Designing a minibinder against a Methanospirillum nucleotidyltransferase domain

This site asks a binder to cover a greasy, methionine-rich helix while also accommodating the aspartates and histidine of a neighbouring strand and loop region. Burying nonpolar surface is generally favorable, but burying a charge without a partner is costly. The target is a nucleotidyltransferase domain-containing protein from Methanospirillum, and the binder is a 72-residue helical miniprotein. All structures are computed, and the effect of each mutation is inferred from those models rather than measured.

Target: MRGDPILHQFEQDAVPLIKNLYHPEHLLVFGSRAQNRAHEGSDIDVILVSEEFRTIPFVMRMTDVLMKVPFLVHVDYICYTPDEYTRLIHTSSIIRDALEGPVIALV

Starting binder: SSEMEEEIRKVEKYMEKIKEKLEKMPKEERRRKIAELRRSLERYKRLGFSDDELFKIALEKLEKFIEELEAQ

Co-folded model of the target and the binder:
């Protein structure tokens, strides 16, 4: 069975831009695309971890990425600094639930 | 608190920068980008970060910002 062509396109087109702009420690795909339940138009759910987000208010981080990194379908970027991410895997049920399920690490 | 006020000012400054960038885009690209921002906001609202006062205030400001962009 072929994989997810949209996710493959994301890895080819968007991930290099993200790496150049944010130098992330982690880029993790979760949700429907990681669970092999996605259809063609499904969002891509991403946890993006980069020290560069320290200077951007949390609520504006997804906007910053969306403005700089175009892609064919909508991408939900949940953006953390490394220290925020480390703290959240211990304290947030939402993040822990996402990470306990299937995850595809692209960085 | 003055810490919360400072963070809210940072959000407001960032929103102004985004508005300037959107105004320079062709109309169709701007419309698609605004719709993308709306979808992201609605995803955050469904996740429910209800215990963080700063986050709630910032989301309300972001929602008003997006509403203004959609009205243009």
């Amino acid at each position: 069975m072929r994989g997810d062509p949209i996710l493959h396109q994301f890895e080819q087109d968007a991930v290099p831009l993200i790496k150049n702009l944010y130098h992330p420690e982690h880029l993790l795909v979760f949700g429907s695309r990681a669970q092999n339940r996605a259809h063609e138009g499904s969002d891509i759910d991403v946890i993006l971890v980069s020290e560069e987000f320290r200077t951007i208010p949390f609520v504006m981080r997804m906007t910053d990425v969306l403005m700089k990194v175009p892609f064919l379908v909508h991408v939900d970027y949940i953006c953390y600094t490394p220290d925020e991410y480390t703290r959240l895997i211990h304290t947030s049920s939402i993040i822990r639930d996402a990470l306990e399920g299937p995850v595809i690490a692209l960085v | 608190s003055s810490e919360m006020e400072e963070e809210i000012r940072k959000v407001e400054k960032y929103m102004e920068k985004i508005k300037e960038k959107l105004e320079k885009m062709p109309k169709e690209e701007r419309r698609r980008k605004i719709a993308e921002l709306r979808r992201s906001l609605e995803r955050y609202k469904r996740l429910g970060f209800s215990d963080d006062e700063l986050f709630k205030i910032a989301l309300e400001k972001l929602e008003k910002f997006i509403e203004e962009l959609e009205a243009q």

At the start, the binder's first helix lies along the target from I56 to M67. Its second helix reaches across to the target's D43, D45, H74 and D76, and its third meets the target's F58, V59 and M60. Mutations always refer to the binder. Each trial is compared with the reference, the best design up to that point.

In the first trial, what V11A + E36G does to predicted binding is weaken it. On the binder's first helix, V11 rests against the target's P57, V59 and M60, whereas alanine reaches only P57. On the second helix, glycine gives up most of E36's contact with the target's L66. Lost packing or glycine's poor helix propensity could be responsible, and the starting design remains the reference.

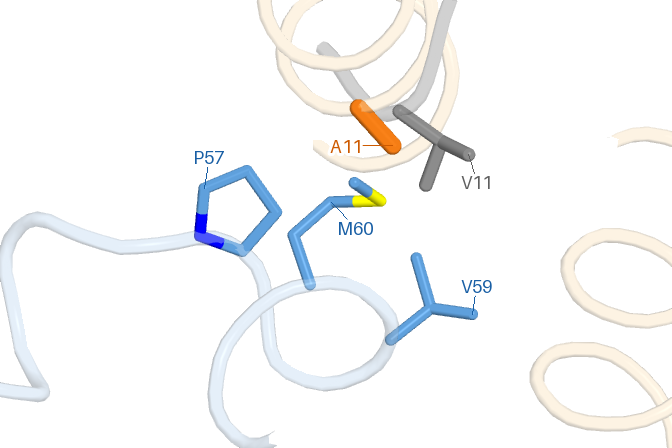
V11A beside the target's P57, V59 and M60, with the old side chain gray, the new one orange and target residues blue. Throughout, dashed lines are the polar contacts of just the one model drawn; the description keeps to bonds found in a majority of the models.

Within the binder's first helix, the I18L + L22M change decreases predicted affinity. Leucine at 18 keeps the target's M67 but loses T63, and methionine at 22 only grazes M67, which L22 packs against. Both replacements are hydrophobic, so the loss suggests that shape matters here as well.

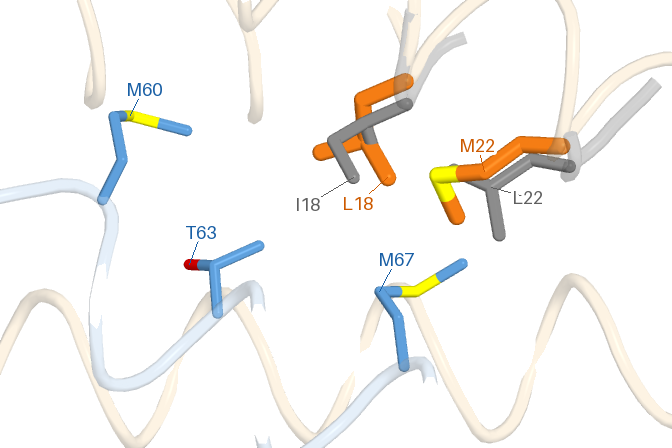
I18L and L22M with the target's M60, T63 and M67.

The binder with K33R + F55M + A58E underperforms the reference in the prediction. Arginine preserves K33's hydrogen bond to the backbone of the target's L66 but loses its packing on M67. On the third helix, methionine still covers the target's F58 and adds V59, while glutamate sets a charge against that same nonpolar valine, a possible cost.

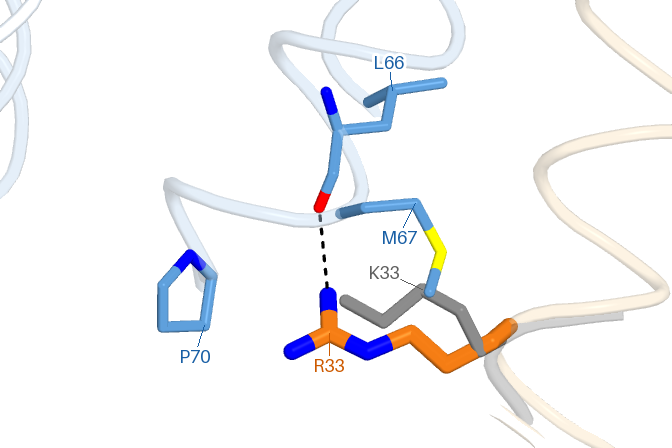
K33R with the target's L66, M67 and P70.

L22K + L37M + L62F weakens predicted binding sharply. In the reference these leucines, one from each helix, lie against the target's M67, T63 and M60, respectively. The mutant cannot be placed reliably on the target, so its contacts offer no explanation. Adding charge, flexibility and bulk together may disrupt this hydrophobic face.

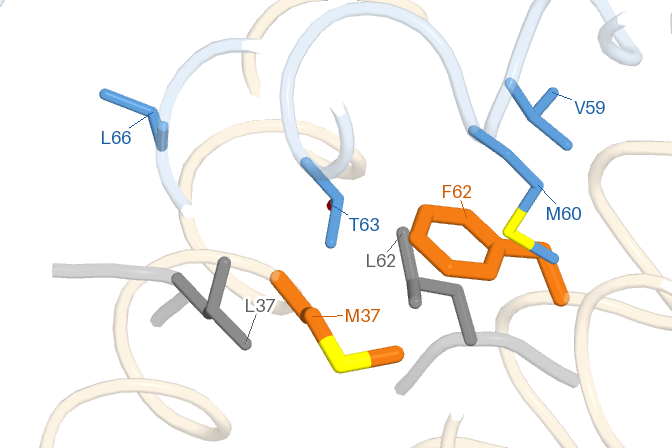
L62F and L37M with the target's V59, M60, T63 and L66.

The R43K + A58V + L62M change greatly decreases predicted affinity. Lysine keeps R43's salt bridges to the target's D45 and D76, and valine still meets the target's V59. Methionine at binder position 62 loosens the contact with the target's M60, and the binder's Y44 comes off the target's F58. Poorer packing seems a likelier cause than lost charge pairing.

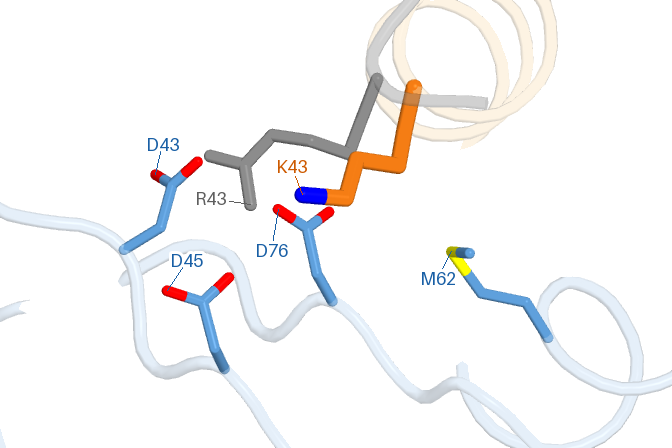
R43K with the target's D43, D45, M62 and D76.

The binder with R39K + D51E + A58T is predicted to outbind the reference. Lysine on the second helix retains the salt bridge to the target's D43 and the packing on H74. Threonine, like alanine, sits against the target's V59, and binder loop position 51 makes no lasting contact in either form. The contacts do not explain the gain, but all three mutations carry forward in the new reference.

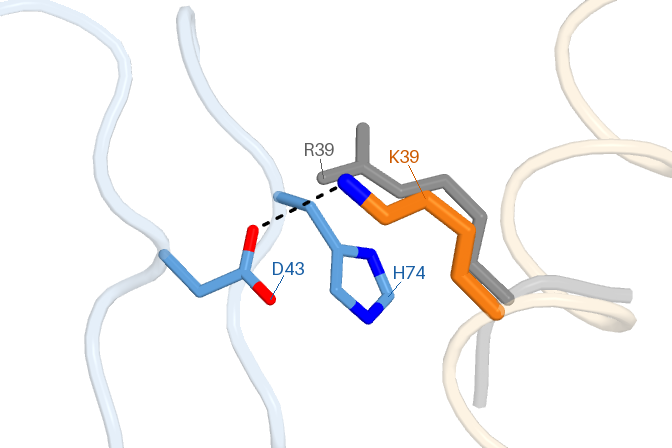
R39K with the target's D43 and H74.

What V11L + E36I + G48I does to modelled binding is weaken it. Leucine keeps the target's P57, V59 and M60, isoleucine at 36 keeps L66, and loop position 48 still only brushes the target's I94. However, the binder's M15 loses the target's M60, and its I18 loses T63 and M67. The first helix appears to shift, and new hydrogen bonds from the binder's E7 and K10 to the target backbone do not appear to compensate.

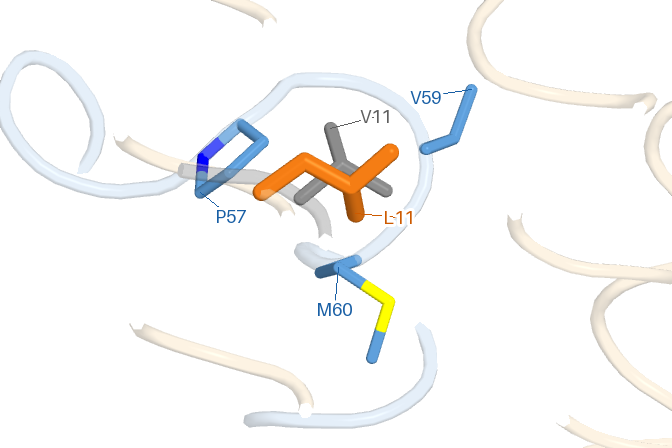
V11L with the target's P57, V59 and M60.

The K21F + F49L change leaves predicted affinity essentially unaltered. Phenylalanine takes over lysine's packing on the target's M67. In the binder's loop, F49 only skims the target's F58, Y80, L88 and S92, so leucine, which skims F58 alone, has little to lose. Neither mutation is kept.

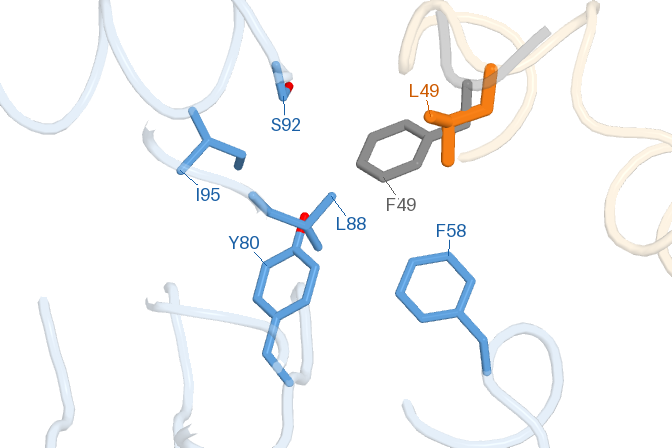
F49L with the target's F58, Y80, L88, S92 and I95.

The binder with Y14L + R43F outbinds the reference in the model. Leucine gives up tyrosine's contact with the target's I56 and its hydrogen bond to D64, lying on P57 and M60 instead. Phenylalanine forfeits the salt bridges to the target's D45 and D76 but packs against the target's M62, D76 and I78. The binder's F49 also settles onto the target's F58. Nonpolar coverage seems to outweigh the lost polar bonds, though the credit cannot be divided, and the pair defines the new reference.

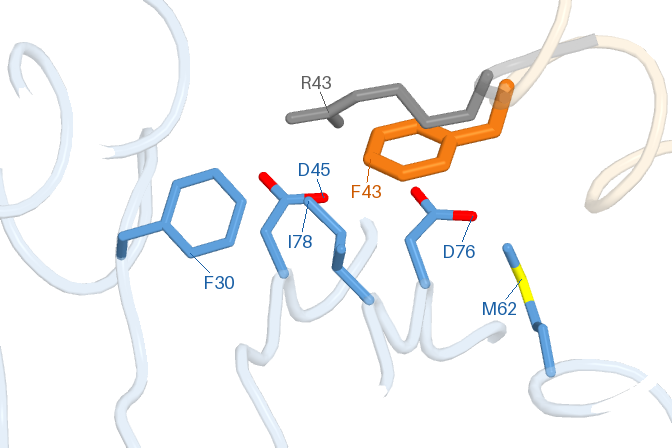
R43F with the target's F30, D45, M62, D76 and I78.

V11L + K39E + L62Q is predicted to weaken binding severely. Glutamate puts a negative charge close to the target's D43, where repulsion is likely. Leucine at 11 holds the target's M60 but loses P57 and V59. Glutamine makes a hydrogen bond to the target's T63, yet brings a polar group into largely nonpolar surroundings.

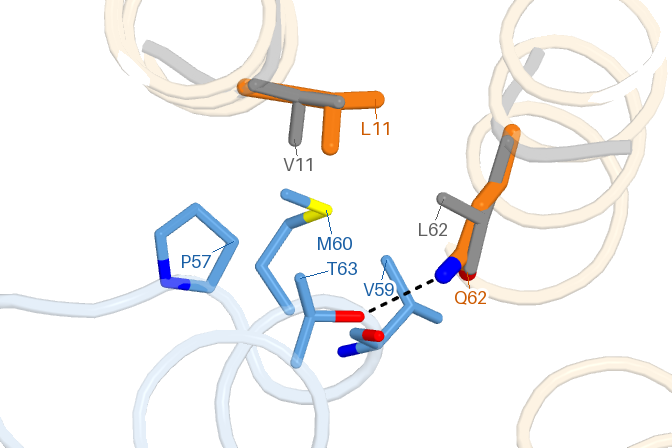
V11L and L62Q with the target's P57, V59, M60 and T63.

The M15W + F43H + T58I change brings a large decrease in computed affinity. Tryptophan makes only glancing contact with the target's M60, against which methionine packs well. Histidine meets the same target residues as F43, namely M62, D76 and I78, with a more polar ring. Isoleucine stays on the target's V59, but the binder's V11 and L59 both leave it, so the damage may be spread across the interface.

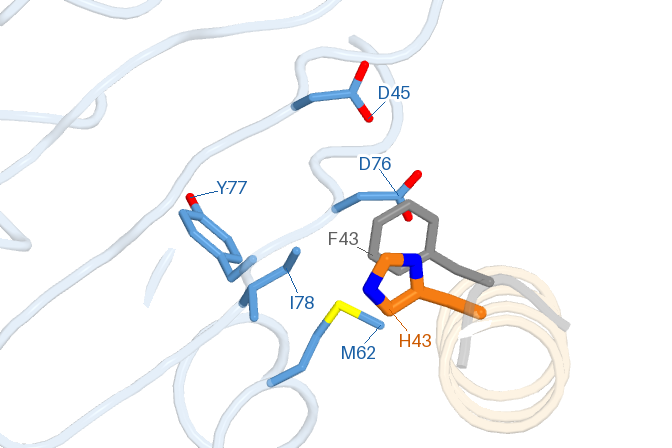
F43H with the target's D45, M62, D76, Y77 and I78.

The binder with V11I + R46Y + T58W roughly matches the reference in predicted affinity. Isoleucine preserves valine's contacts, and tyrosine trades a faint touch on the target's D76 for packing on I94. Tryptophan rests on the target's V59 as threonine does, suggesting room for bulk there, although the binder's L59 loses that contact. The reference stands.

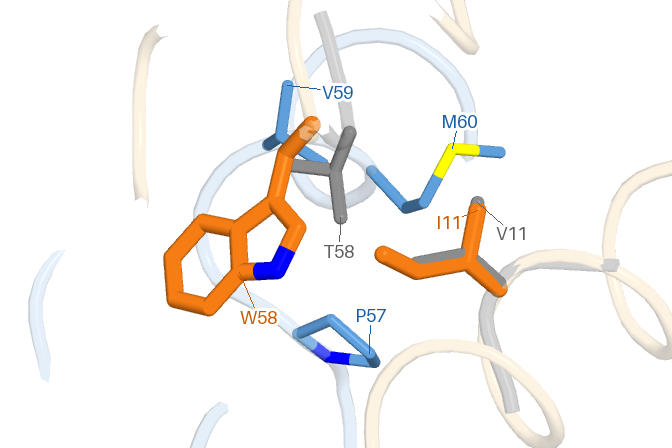
V11I and T58W with the target's P57, V59 and M60.

What L14I + K39L does to predicted binding is leave it about as is. Isoleucine still covers the target's P57 and M60, and leucine lies against the target's H74. Since K39 has no steady salt bridge in this reference, its positive charge appears dispensable here. Neither mutation is adopted.

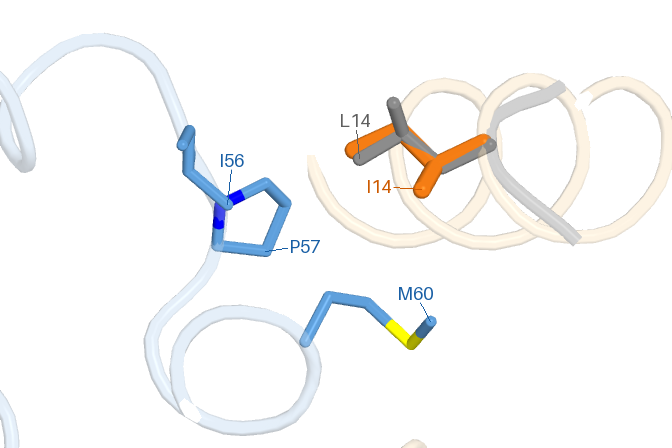
L14I with the target's I56, P57 and M60.

The P26G + S40A + T58L change lowers the binder's predicted affinity. Loop position 26 stays clear of the target, alanine keeps serine's contact with the target's M62, and leucine keeps the target's V59. The losses lie elsewhere, as the binder's V11, M15 and L37 part from the target's V59, M60 and L66, respectively. The contacts do not show which mutation causes this.

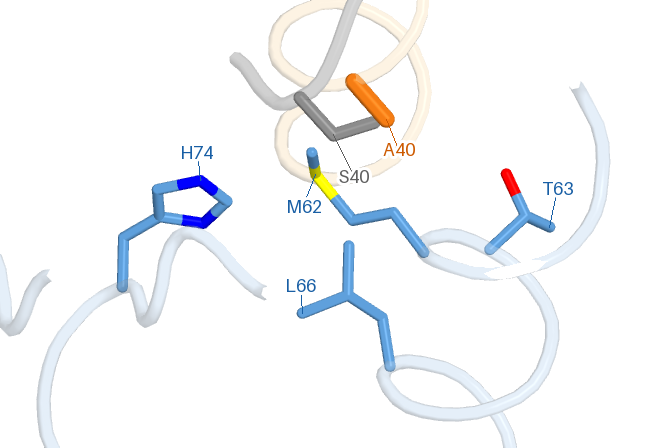
S40A with the target's M62, T63, L66 and H74.

The binder with L14Y + M15D + L37V is expected to underperform the reference. Tyrosine restores the hydrogen bond to the target's D64, but aspartate largely withdraws from the target's M60 and leaves a charge near it. The shorter valine keeps the target's T63 and no longer reaches L66. Thinner hydrophobic cover is a plausible cause.

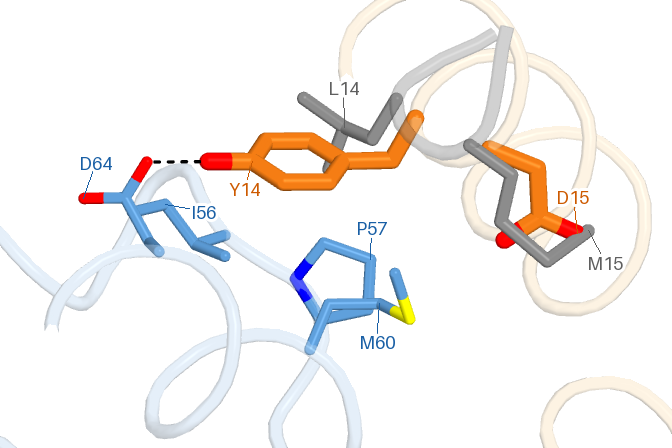
L14Y and M15D with the target's I56, P57, M60 and D64.

E7R + M15A + L62V leaves modelled binding much as it is. Arginine lies on the target's P57 as glutamate does, and valine firms up a marginal contact with the target's V59. Alanine mostly loses the target's M60, so that contact alone is unlikely to explain the earlier losses involving position 15. The binder's S40 and Y44 gain hydrogen bonds to the target's H74 and Y77 backbone, which may compensate. The reference is retained.

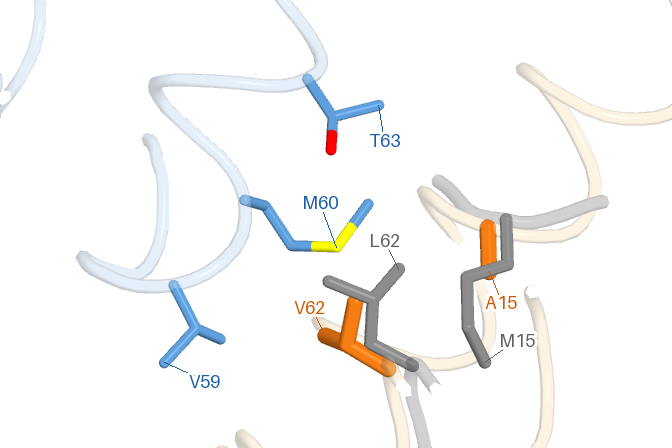
L62V and M15A with the target's V59, M60 and T63.

The F43Y + Y44H + L62N change decreases computed affinity. Tyrosine at 43 keeps the target's M62 and I78 but loses D76. Histidine still touches the target's F58 and M62, without Y44's packing on V59 or its hydrogen bond to the F58 backbone. Asparagine makes only faint contact with the target's V59 and M60. Each mutation adds polarity near hydrophobic surface, which may be the shared cost.

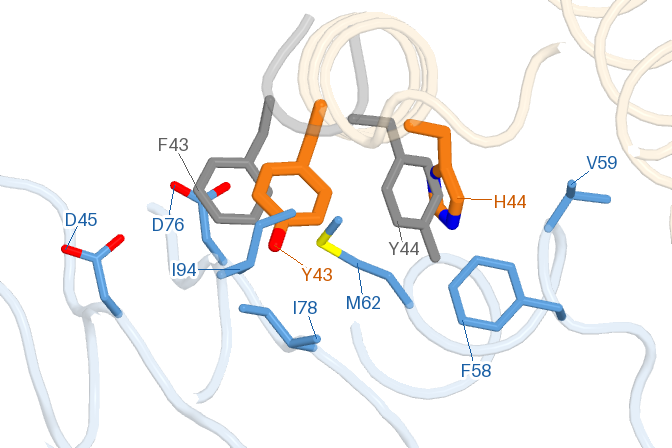
F43Y and Y44H with the target's D45, F58, V59, M62, D76 and I78.

The binder with V11A + K21E + F43W is predicted to outbind the reference. Tryptophan keeps the target's D76 and I78 and exchanges M62 for F30, while the binder's S40 and Y44 form hydrogen bonds to the target's H74 and Y77 backbone. Alanine keeps the target's P57 and M60, and glutamate largely lets go of M67. Because both of those mutations shed contact, the larger ring is the likeliest source of the gain, though it is not tested alone. V11A also features in the first trial's loss, so its effect may depend on its partners. All three mutations are kept.

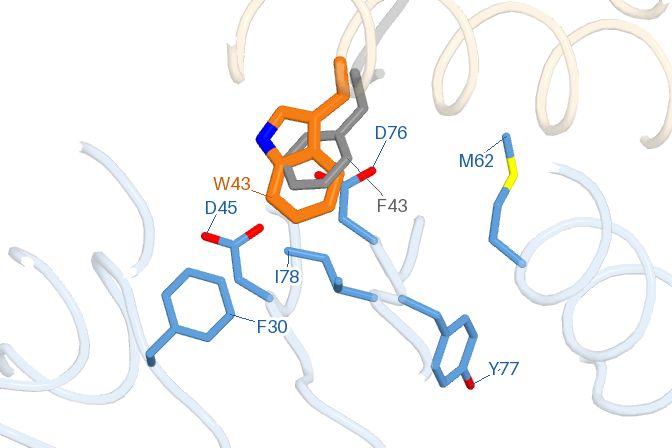
F43W with the target's F30, D45, M62, D76, Y77 and I78.

This design is the best overall, with a confidently modelled interface and far stronger predicted binding than the start. It carries V11A + Y14L + K21E + R39K + R43W + D51E + A58T.

Final binder: SSEMEEEIRKAEKLMEKIKEELEKMPKEERRRKIAELRKSLEWYKRLGFSEDELFKITLEKLEKFIEELEAQ

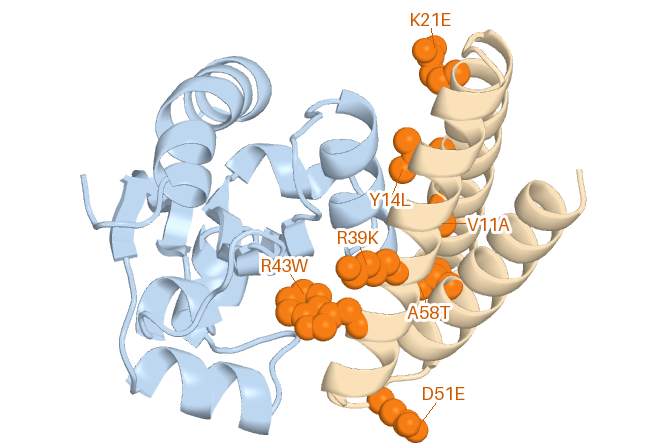
The whole final complex, with the target pale blue, the binder pale orange and side chains that differ from the start shown as orange spheres.

The predictions favor broad nonpolar coverage of this target with a few well-placed polar bonds, although no mutation is tested singly. Along the target's P57 to M67 stretch, they favor a small or branched hydrophobe at binder position 11, leucine or isoleucine at 14, and retention of the binder's I18, L22 and L37. The binder's K33 anchors the target's L66 backbone. On the third helix, F55 and L59 cover the target's F58 and V59, position 58 accommodates threonine or tryptophan, and position 62 suits leucine or valine.

Toward the strands, the predictions favor a large hydrophobic ring at binder position 43, with tryptophan spanning the target's F30, D76 and I78. Beside it, the binder's S40 and Y44 combine packing on the target's M62 with hydrogen bonds, while its L47 and F49 cover the target's I78, I94 and I95. Lysine or leucine serves at binder position 39. The models argue against an acid facing the target's D43, polar replacements at binder positions 15, 43 and 62, bulky rings at 15 and 62, and substitutions that loosen the fit along the target's methionine-rich helix.